# Fitting a minibinder to a ribonuclease A-domain protein

An arginine projects from a helix of our target, a ribonuclease A-domain-containing protein from Toxicofera, and the starting minibinder meets it with both a glutamate and a lysine. Nearby lie a target lysine and a loop bearing an aspartate and a leucine. All structures and binding effects here are computed estimates that only experiments could confirm.

The target, possibly one domain of a longer protein: MHQAMVSKSSYQAWFFLVFTWMVASVEAAADYETFLIENVDFPRTQARNDDVYCRLIMSKRCFGYRVVHNYIVHAPEDQLRAICTVNNQTVSGYRKNTTPLPVTNCYDANGDLAFTGDYLTGIFEVRCKDGFPIEFNGFRRYIPIKG

The 71-residue starting binder: MKLKDLKLTEKQKRILKNIYKILEEHPDDEEVEKNIIKFVPKKFPDQAKEVLKALAKDNPSMKKEVEEYLQ

Modelled complex:
Amino acid sequence: MHQAMVSKSSYQAWFFLVFTWMVASVEAAADYETFLIENVDFPRTQARNDDVYCRLIMSKRCFGYRVVHNYIVHAPEDQLRAICTVNNQTVSGYRKNTTPLPVTNCYDANGDLAFTGDYLTGIFEVRCKDGFPIEFNGFRRYIPIKG
Amino acid sequence: MKLKDLKLTEKQKRILKNIYKILEEHPDDEEVEKNIIKFVPKKFPDQAKEVLKALAKDNPSMKKEVEEYLQ
Repeated sequence: MHQAMVSKSSYQAWFFLVFTWMVASVEAAADYETFLIENVDFPRTQARNDDVYCRLIMSKRCFGYRVVHNYIVHAPEDQLRAICTVNNQTVSGYRKNTTPLPVTNCYDANGDLAFTGDYLTGIFEVRCKDGFPIEFNGFRRYIPIKG
Repeated sequence: MKLKDLKLTEKQKRILKNIYKILEEHPDDEEVEKNIIKFVPKKFPDQAKEVLKALAKDNPSMKKEVEEYLQ
């Protein structure tokens, strides 16, 4: 048992910092697992068209009655975590992928579970927490510049 | 009890049709079935019990979970 030689409050401060760091790390990993379940499907689940794809994914990932619109990213985990890394250091905050990635846009325009899907490529924004993407925050379709 | 005996709005009829389509596309998928069971009371507030019973009749894999939910 480590005990600070200076005072009891130094030991308590050290313990609080270690405990807080451990709790934050567990929360980031749990939030990342949720992000993977809700916003990531790689390799992309096969379906005969994008609409069937979205009915499959939205029904299975618990979105059918809580969310009428969601983006599903089709990229491996290492590429996703790389979005939350700058100069080999994990970061927190909002970040975008720099290379366009495939996604499927799933939405239920009429609220009747008919789901429409659009397979797209583009730039999206995630919220990073200690190197983990934990929230999908937006998508912009990539339109290649001619030339 | 049959689903056509229920007084459903036109939107509710479309929702129910799409629920059956989802179950057909995902046969015997426990996660999908659990999500549908949670979803039905939100879209069929006055007939949730009857809709769930009909779904369980037409999709036997749902019977145990529906019975458990309705207790």

Each design mutates the template, meaning the best binder so far, and is compared with it.

## 1. p.Val32Glu

The mutation p.Val32Glu is predicted to destabilize the complex severely. Val32, in the binder's second helix, rests against target Lys60. Glutamate might seem a natural partner for lysine, but no reliable pose emerges, suggesting that this spot needs nonpolar contact more than charge.

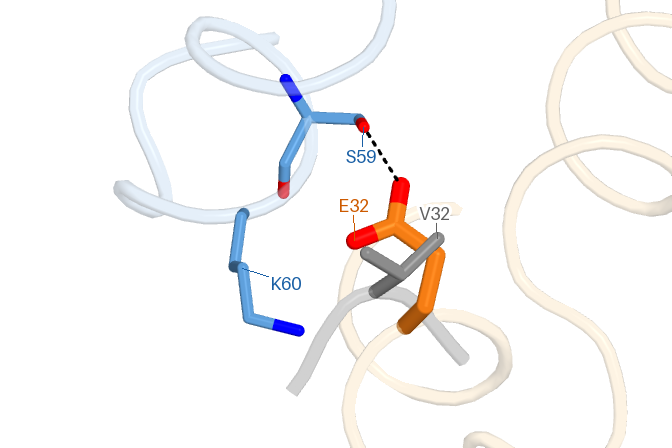
Binder p.Val32Glu beside target Ser59 and Lys60, with the old side chain gray, the new one orange and target residues blue. The close-ups each come from a single predicted structure, whose polar contacts are dashed; the text counts only contacts that most of the models share.

## 2. p.Phe39Trp

With p.Phe39Trp, computed binding goes down. Phe39, further along the second helix, lies against target Leu113. Tryptophan's larger ring may fit poorly there, though the variant's placement is too uncertain to tell.

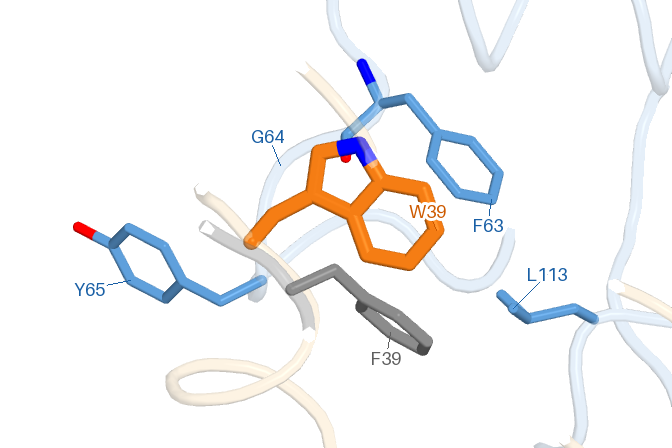
Binder p.Phe39Trp with target Phe63, Gly64, Tyr65 and Leu113.

## 3. p.Glu25Asn

The modelled interface deteriorates sharply with p.Glu25Asn. Glu25, in the binder's first helix, forms a salt bridge with target Arg55. Asparagine is shorter and neutral, and losing that pairing may be why the variant cannot be placed with confidence.

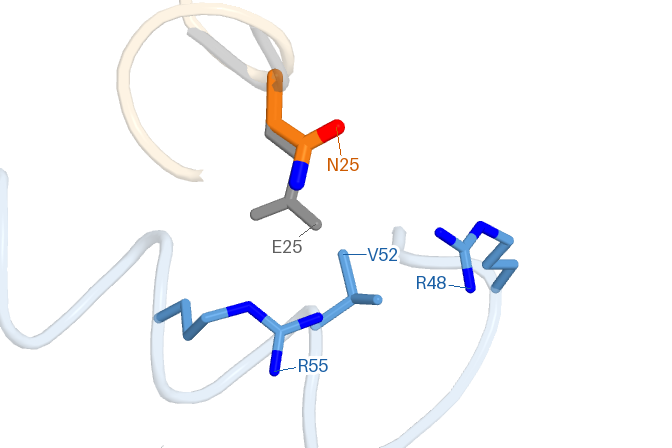
Binder p.Glu25Asn, laid onto the template's pose, near target Arg48, Val52 and Arg55.

## 4. p.Lys21Arg

The mutation p.Lys21Arg is expected to enhance affinity, and it enters the template. At this first-helix position, lysine and arginine both lie against target Arg55 despite sharing its positive charge. Arginine's flat guanidinium group can stack with another, which might help, but the unchanged contacts do not explain the gain.

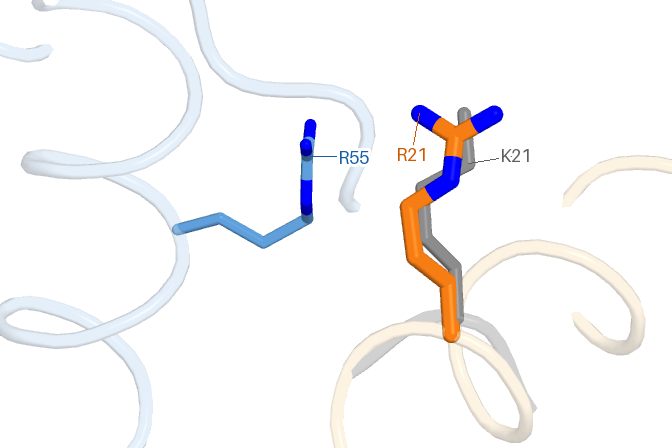
Binder p.Lys21Arg next to target Arg55.

## 5. p.Ile15Ala

The mutation p.Ile15Ala is predicted to be harmful. Ile15, in the first helix, leans on target Asp112. Alanine keeps that contact, and binder Glu31 gains a salt bridge with target Lys60, so the contacts offer no clear cause. The smaller side chain may simply bury less surface.

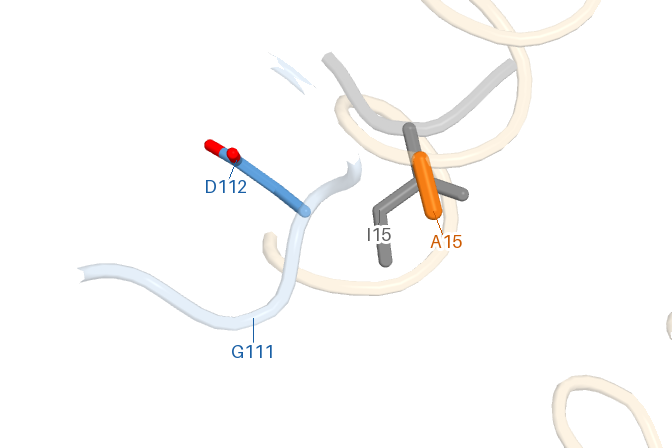
Binder p.Ile15Ala beside target Gly111 and Asp112.

## 6. p.Arg14Tyr

Computed binding drops steeply with p.Arg14Tyr. From the first helix, Arg14 makes a salt bridge with Asp112 in the target's loop. Tyrosine has no positive charge to offer the aspartate, a likely reason that the variant finds no convincing pose.

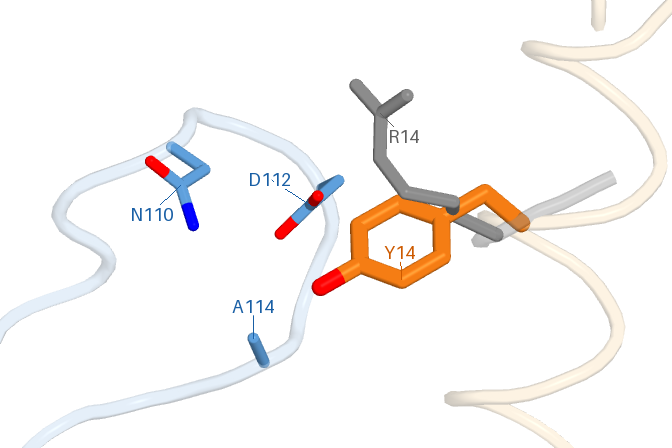
Binder p.Arg14Tyr with target Asn110, Asp112 and Ala114.

## 7. p.Val32Ile

The mutation p.Val32Ile is predicted to stabilize the complex and is carried forward. In the current template Val32 touches target Ser59 and Lys60, and isoleucine keeps the same partners. Its extra carbon plausibly fills the space more snugly. Together with the glutamate result, this suggests that the position suits a hydrocarbon, perhaps one lying along the lysine's nonpolar stem.

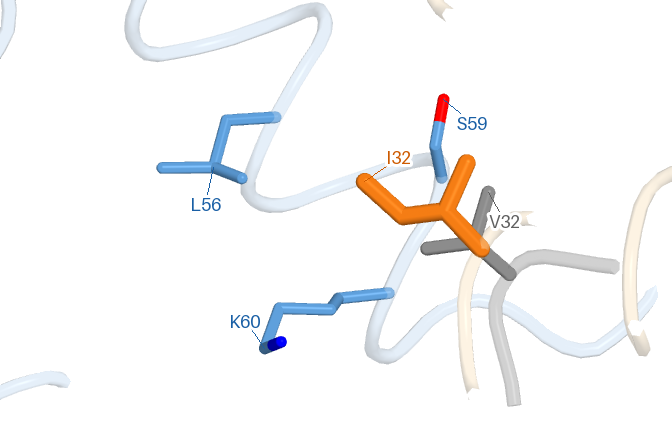
Binder p.Val32Ile near target Leu56, Ser59 and Lys60.

## 8. p.His26Phe

The modelled interface improves with p.His26Phe, which joins the template. His26, in the loop after the binder's first helix, touches target Leu56, while phenylalanine also reaches Val52 and Arg55. A fully nonpolar ring probably suits this greasy stretch of helix better.

The surroundings shift too. Binder Ile19 now meets target Leu113, and binder Glu25 gains a salt bridge with target Arg48 while leaving Val52. Binder Asn18 loses touch with target Ala114.

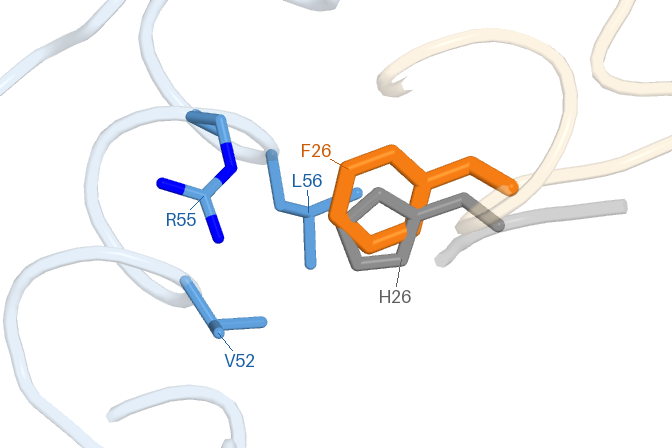
Binder p.His26Phe against target Val52, Arg55 and Leu56.

## 9. p.Glu31Gln

The mutation p.Glu31Gln is predicted to be harmless but no help, so the template stays. Glu31, in the second helix, lies against target Lys60 and forms a salt bridge with it. Glutamine keeps only the close contact. The charge seems dispensable, perhaps because binder Asp29 also pairs with that lysine.

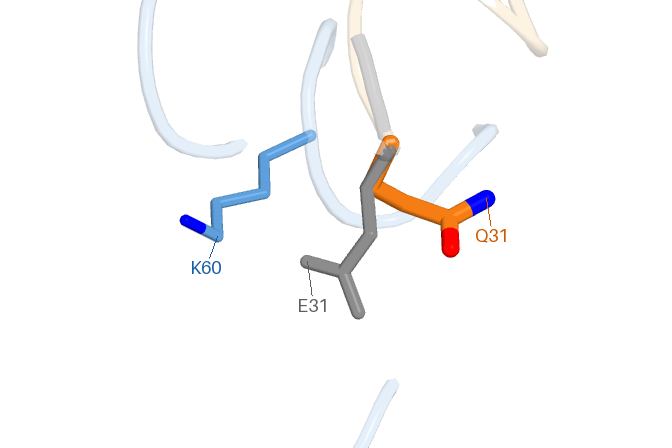
Binder p.Glu31Gln beside target Lys60.

## 10. p.Asn35Arg

The mutation p.Asn35Arg is expected to reduce affinity greatly. Asn35, in the second helix, hydrogen-bonds to the backbone of target Ser59 and Lys60 and touches Phe63. Arginine keeps the Lys60 bond but gives up Ser59 and Phe63, lying along Lys60 and Arg61 instead. Binder Ile19 also loses target Leu113. A long, positive side chain probably fits badly here, among residues of like charge.

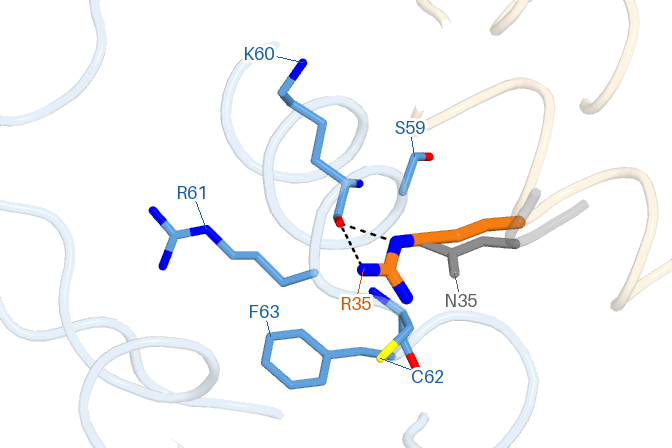
Binder p.Asn35Arg with target Ser59, Lys60, Arg61, Cys62 and Phe63.

## 11. p.Lys43Asn

Computed binding hardly moves with p.Lys43Asn, and the mutation is not kept. Lys43, in the second helix, only grazes target Gly111, and asparagine makes no consistent contact. Binder Lys11 also loses its hydrogen bond to the backbone of target Asn110, so this edge of the interface appears forgiving.

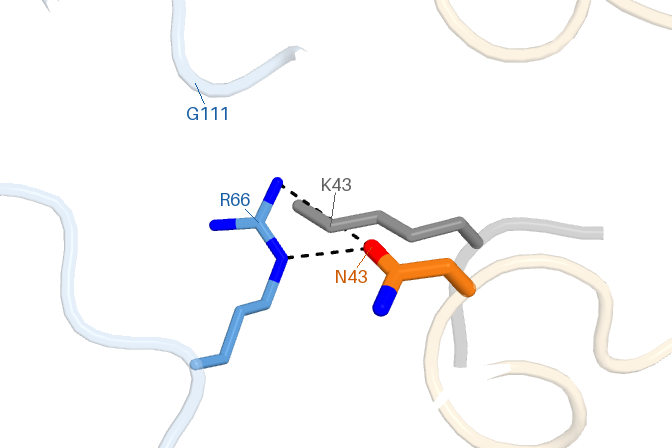
Binder p.Lys43Asn near target Arg66 and Gly111.

## 12. p.Glu25Ala

The mutation p.Glu25Ala is predicted to be very harmful. By now Glu25 forms salt bridges with target Arg48 and Arg55. Alanine has no lasting contact with the target, and binder Arg21 no longer rests against Arg55. The glutamate's negative charge may both hold the target's arginines and make Arg21 tolerable beside them.

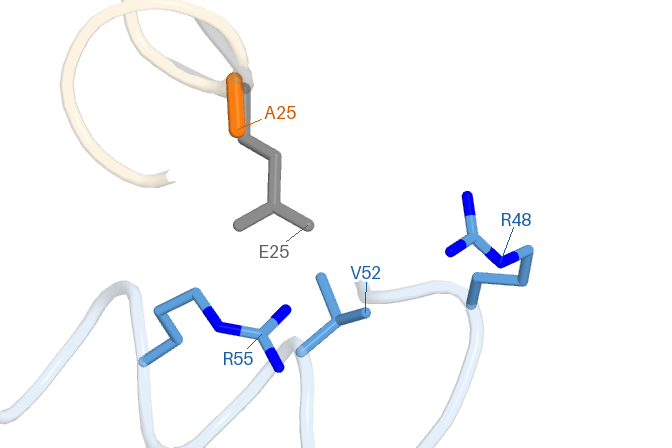
Binder p.Glu25Ala facing target Arg48, Val52 and Arg55.

## 13. p.Ile36Leu

The modelled interface is about as good with p.Ile36Leu as without it, and the template is unchanged. Ile36, in the second helix, brushes target Phe63, while leucine makes fuller contact. Either hydrocarbon seems to serve beside the ring, and the closer touch brings no evident benefit.

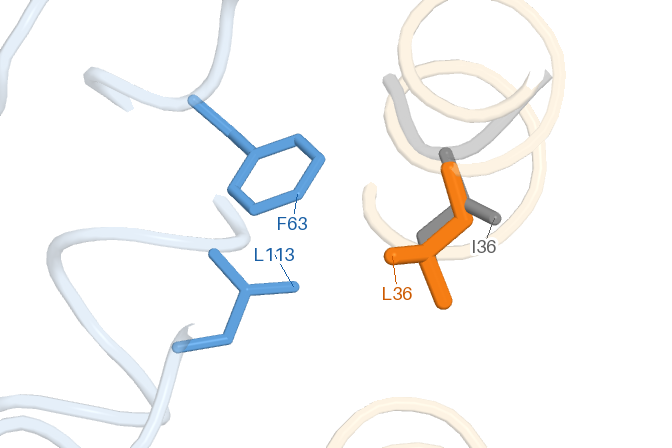
Binder p.Ile36Leu with target Phe63 and Leu113.

## 14. p.Ile22Glu

The mutation p.Ile22Glu is predicted to destabilize the complex badly. Ile22, in the first helix, now only skims target Arg55, Ser59 and Leu113. Glutamate gains a salt bridge with Arg55 and a hydrogen bond to Ser59, but binder Ile19 loses target Leu113, and binder Asn35 loses its bond to the Lys60 backbone. Stripping water from a charge in a partly nonpolar spot may cost more than the new bonds repay.

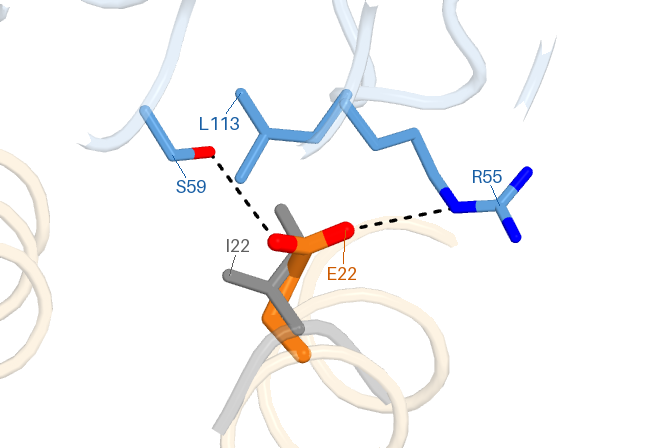
Binder p.Ile22Glu among target Arg55, Ser59 and Leu113.

## 15. p.Glu25Tyr

With p.Glu25Tyr, computed binding falls a long way. Tyrosine replaces the carboxylate that pairs with target Arg48 and Arg55, and no trustworthy pose results. Aromatic rings can stack against arginine, but here that appears to be no substitute for negative charge.

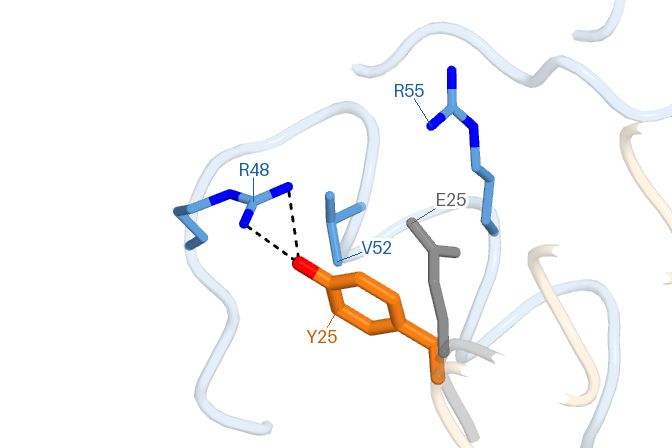
Binder p.Glu25Tyr near target Arg48, Val52 and Arg55.

## 16. p.Glu25Val

The mutation p.Glu25Val is expected to reduce affinity drastically. Valine cannot form the salt bridges with target Arg48 and Arg55, and the binder's position becomes uncertain. Asparagine, alanine, tyrosine and valine differ widely in size and polarity, so the missing carboxylate is the simplest explanation for all of them.

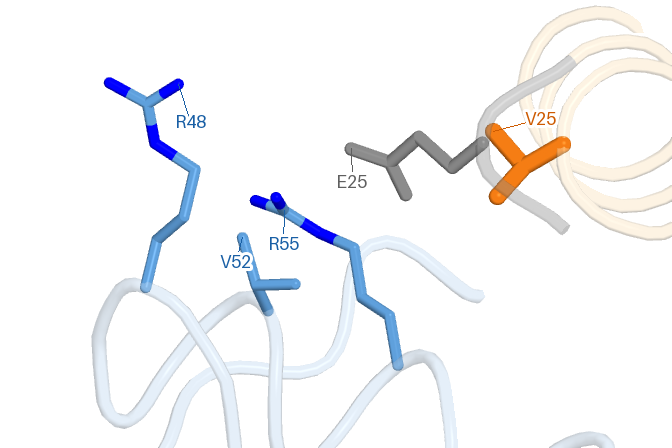
Binder p.Glu25Val beside target Arg48, Val52 and Arg55.

## What this target wants

The best binder is design 8, which carries p.Lys21Arg + p.His26Phe + p.Val32Ile. Its interface is modelled with confidence, and its predicted binding is far better than that of the start.

Its sequence: MKLKDLKLTEKQKRILKNIYRILEEFPDDEEIEKNIIKFVPKKFPDQAKEVLKALAKDNPSMKKEVEEYLQ

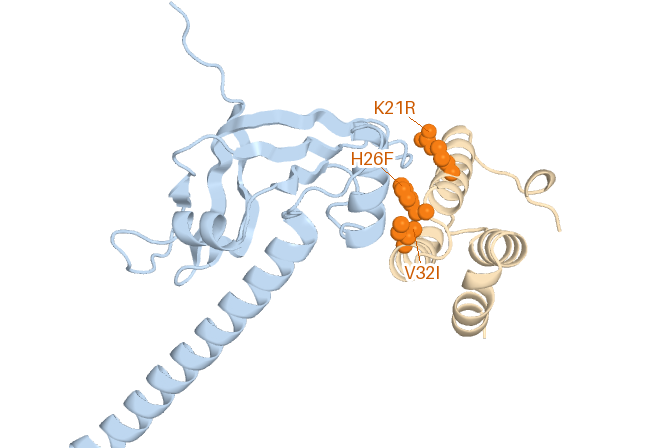
The final complex, with the target pale blue, the binder pale orange and the side chains that differ from the start as orange spheres.

The predictions favor opposite charges at specific places: binder Glu25 facing target Arg48 and Arg55, and binder Arg14 facing target Asp112. They also favor the compact amide of binder Asn35, bonded to the target backbone at Ser59 and Lys60, and arginine over lysine at binder position 21.

Elsewhere they favor well-fitted nonpolar side chains. Binder Phe26 covers target Val52, Arg55 and Leu56, Ile32 meets Ser59 and Lys60, Phe39 meets Phe63 and Leu113, and Ile15 rests on Asp112. Binder positions 31, 36 and 43 each tolerate the substitution tried.

The changes to avoid, by these predictions, are neutralizing binder Glu25 or Arg14, shrinking Ile15, enlarging Phe39 to tryptophan, putting arginine at 35, and placing glutamate at 22 or 32, even with a positive target residue close by.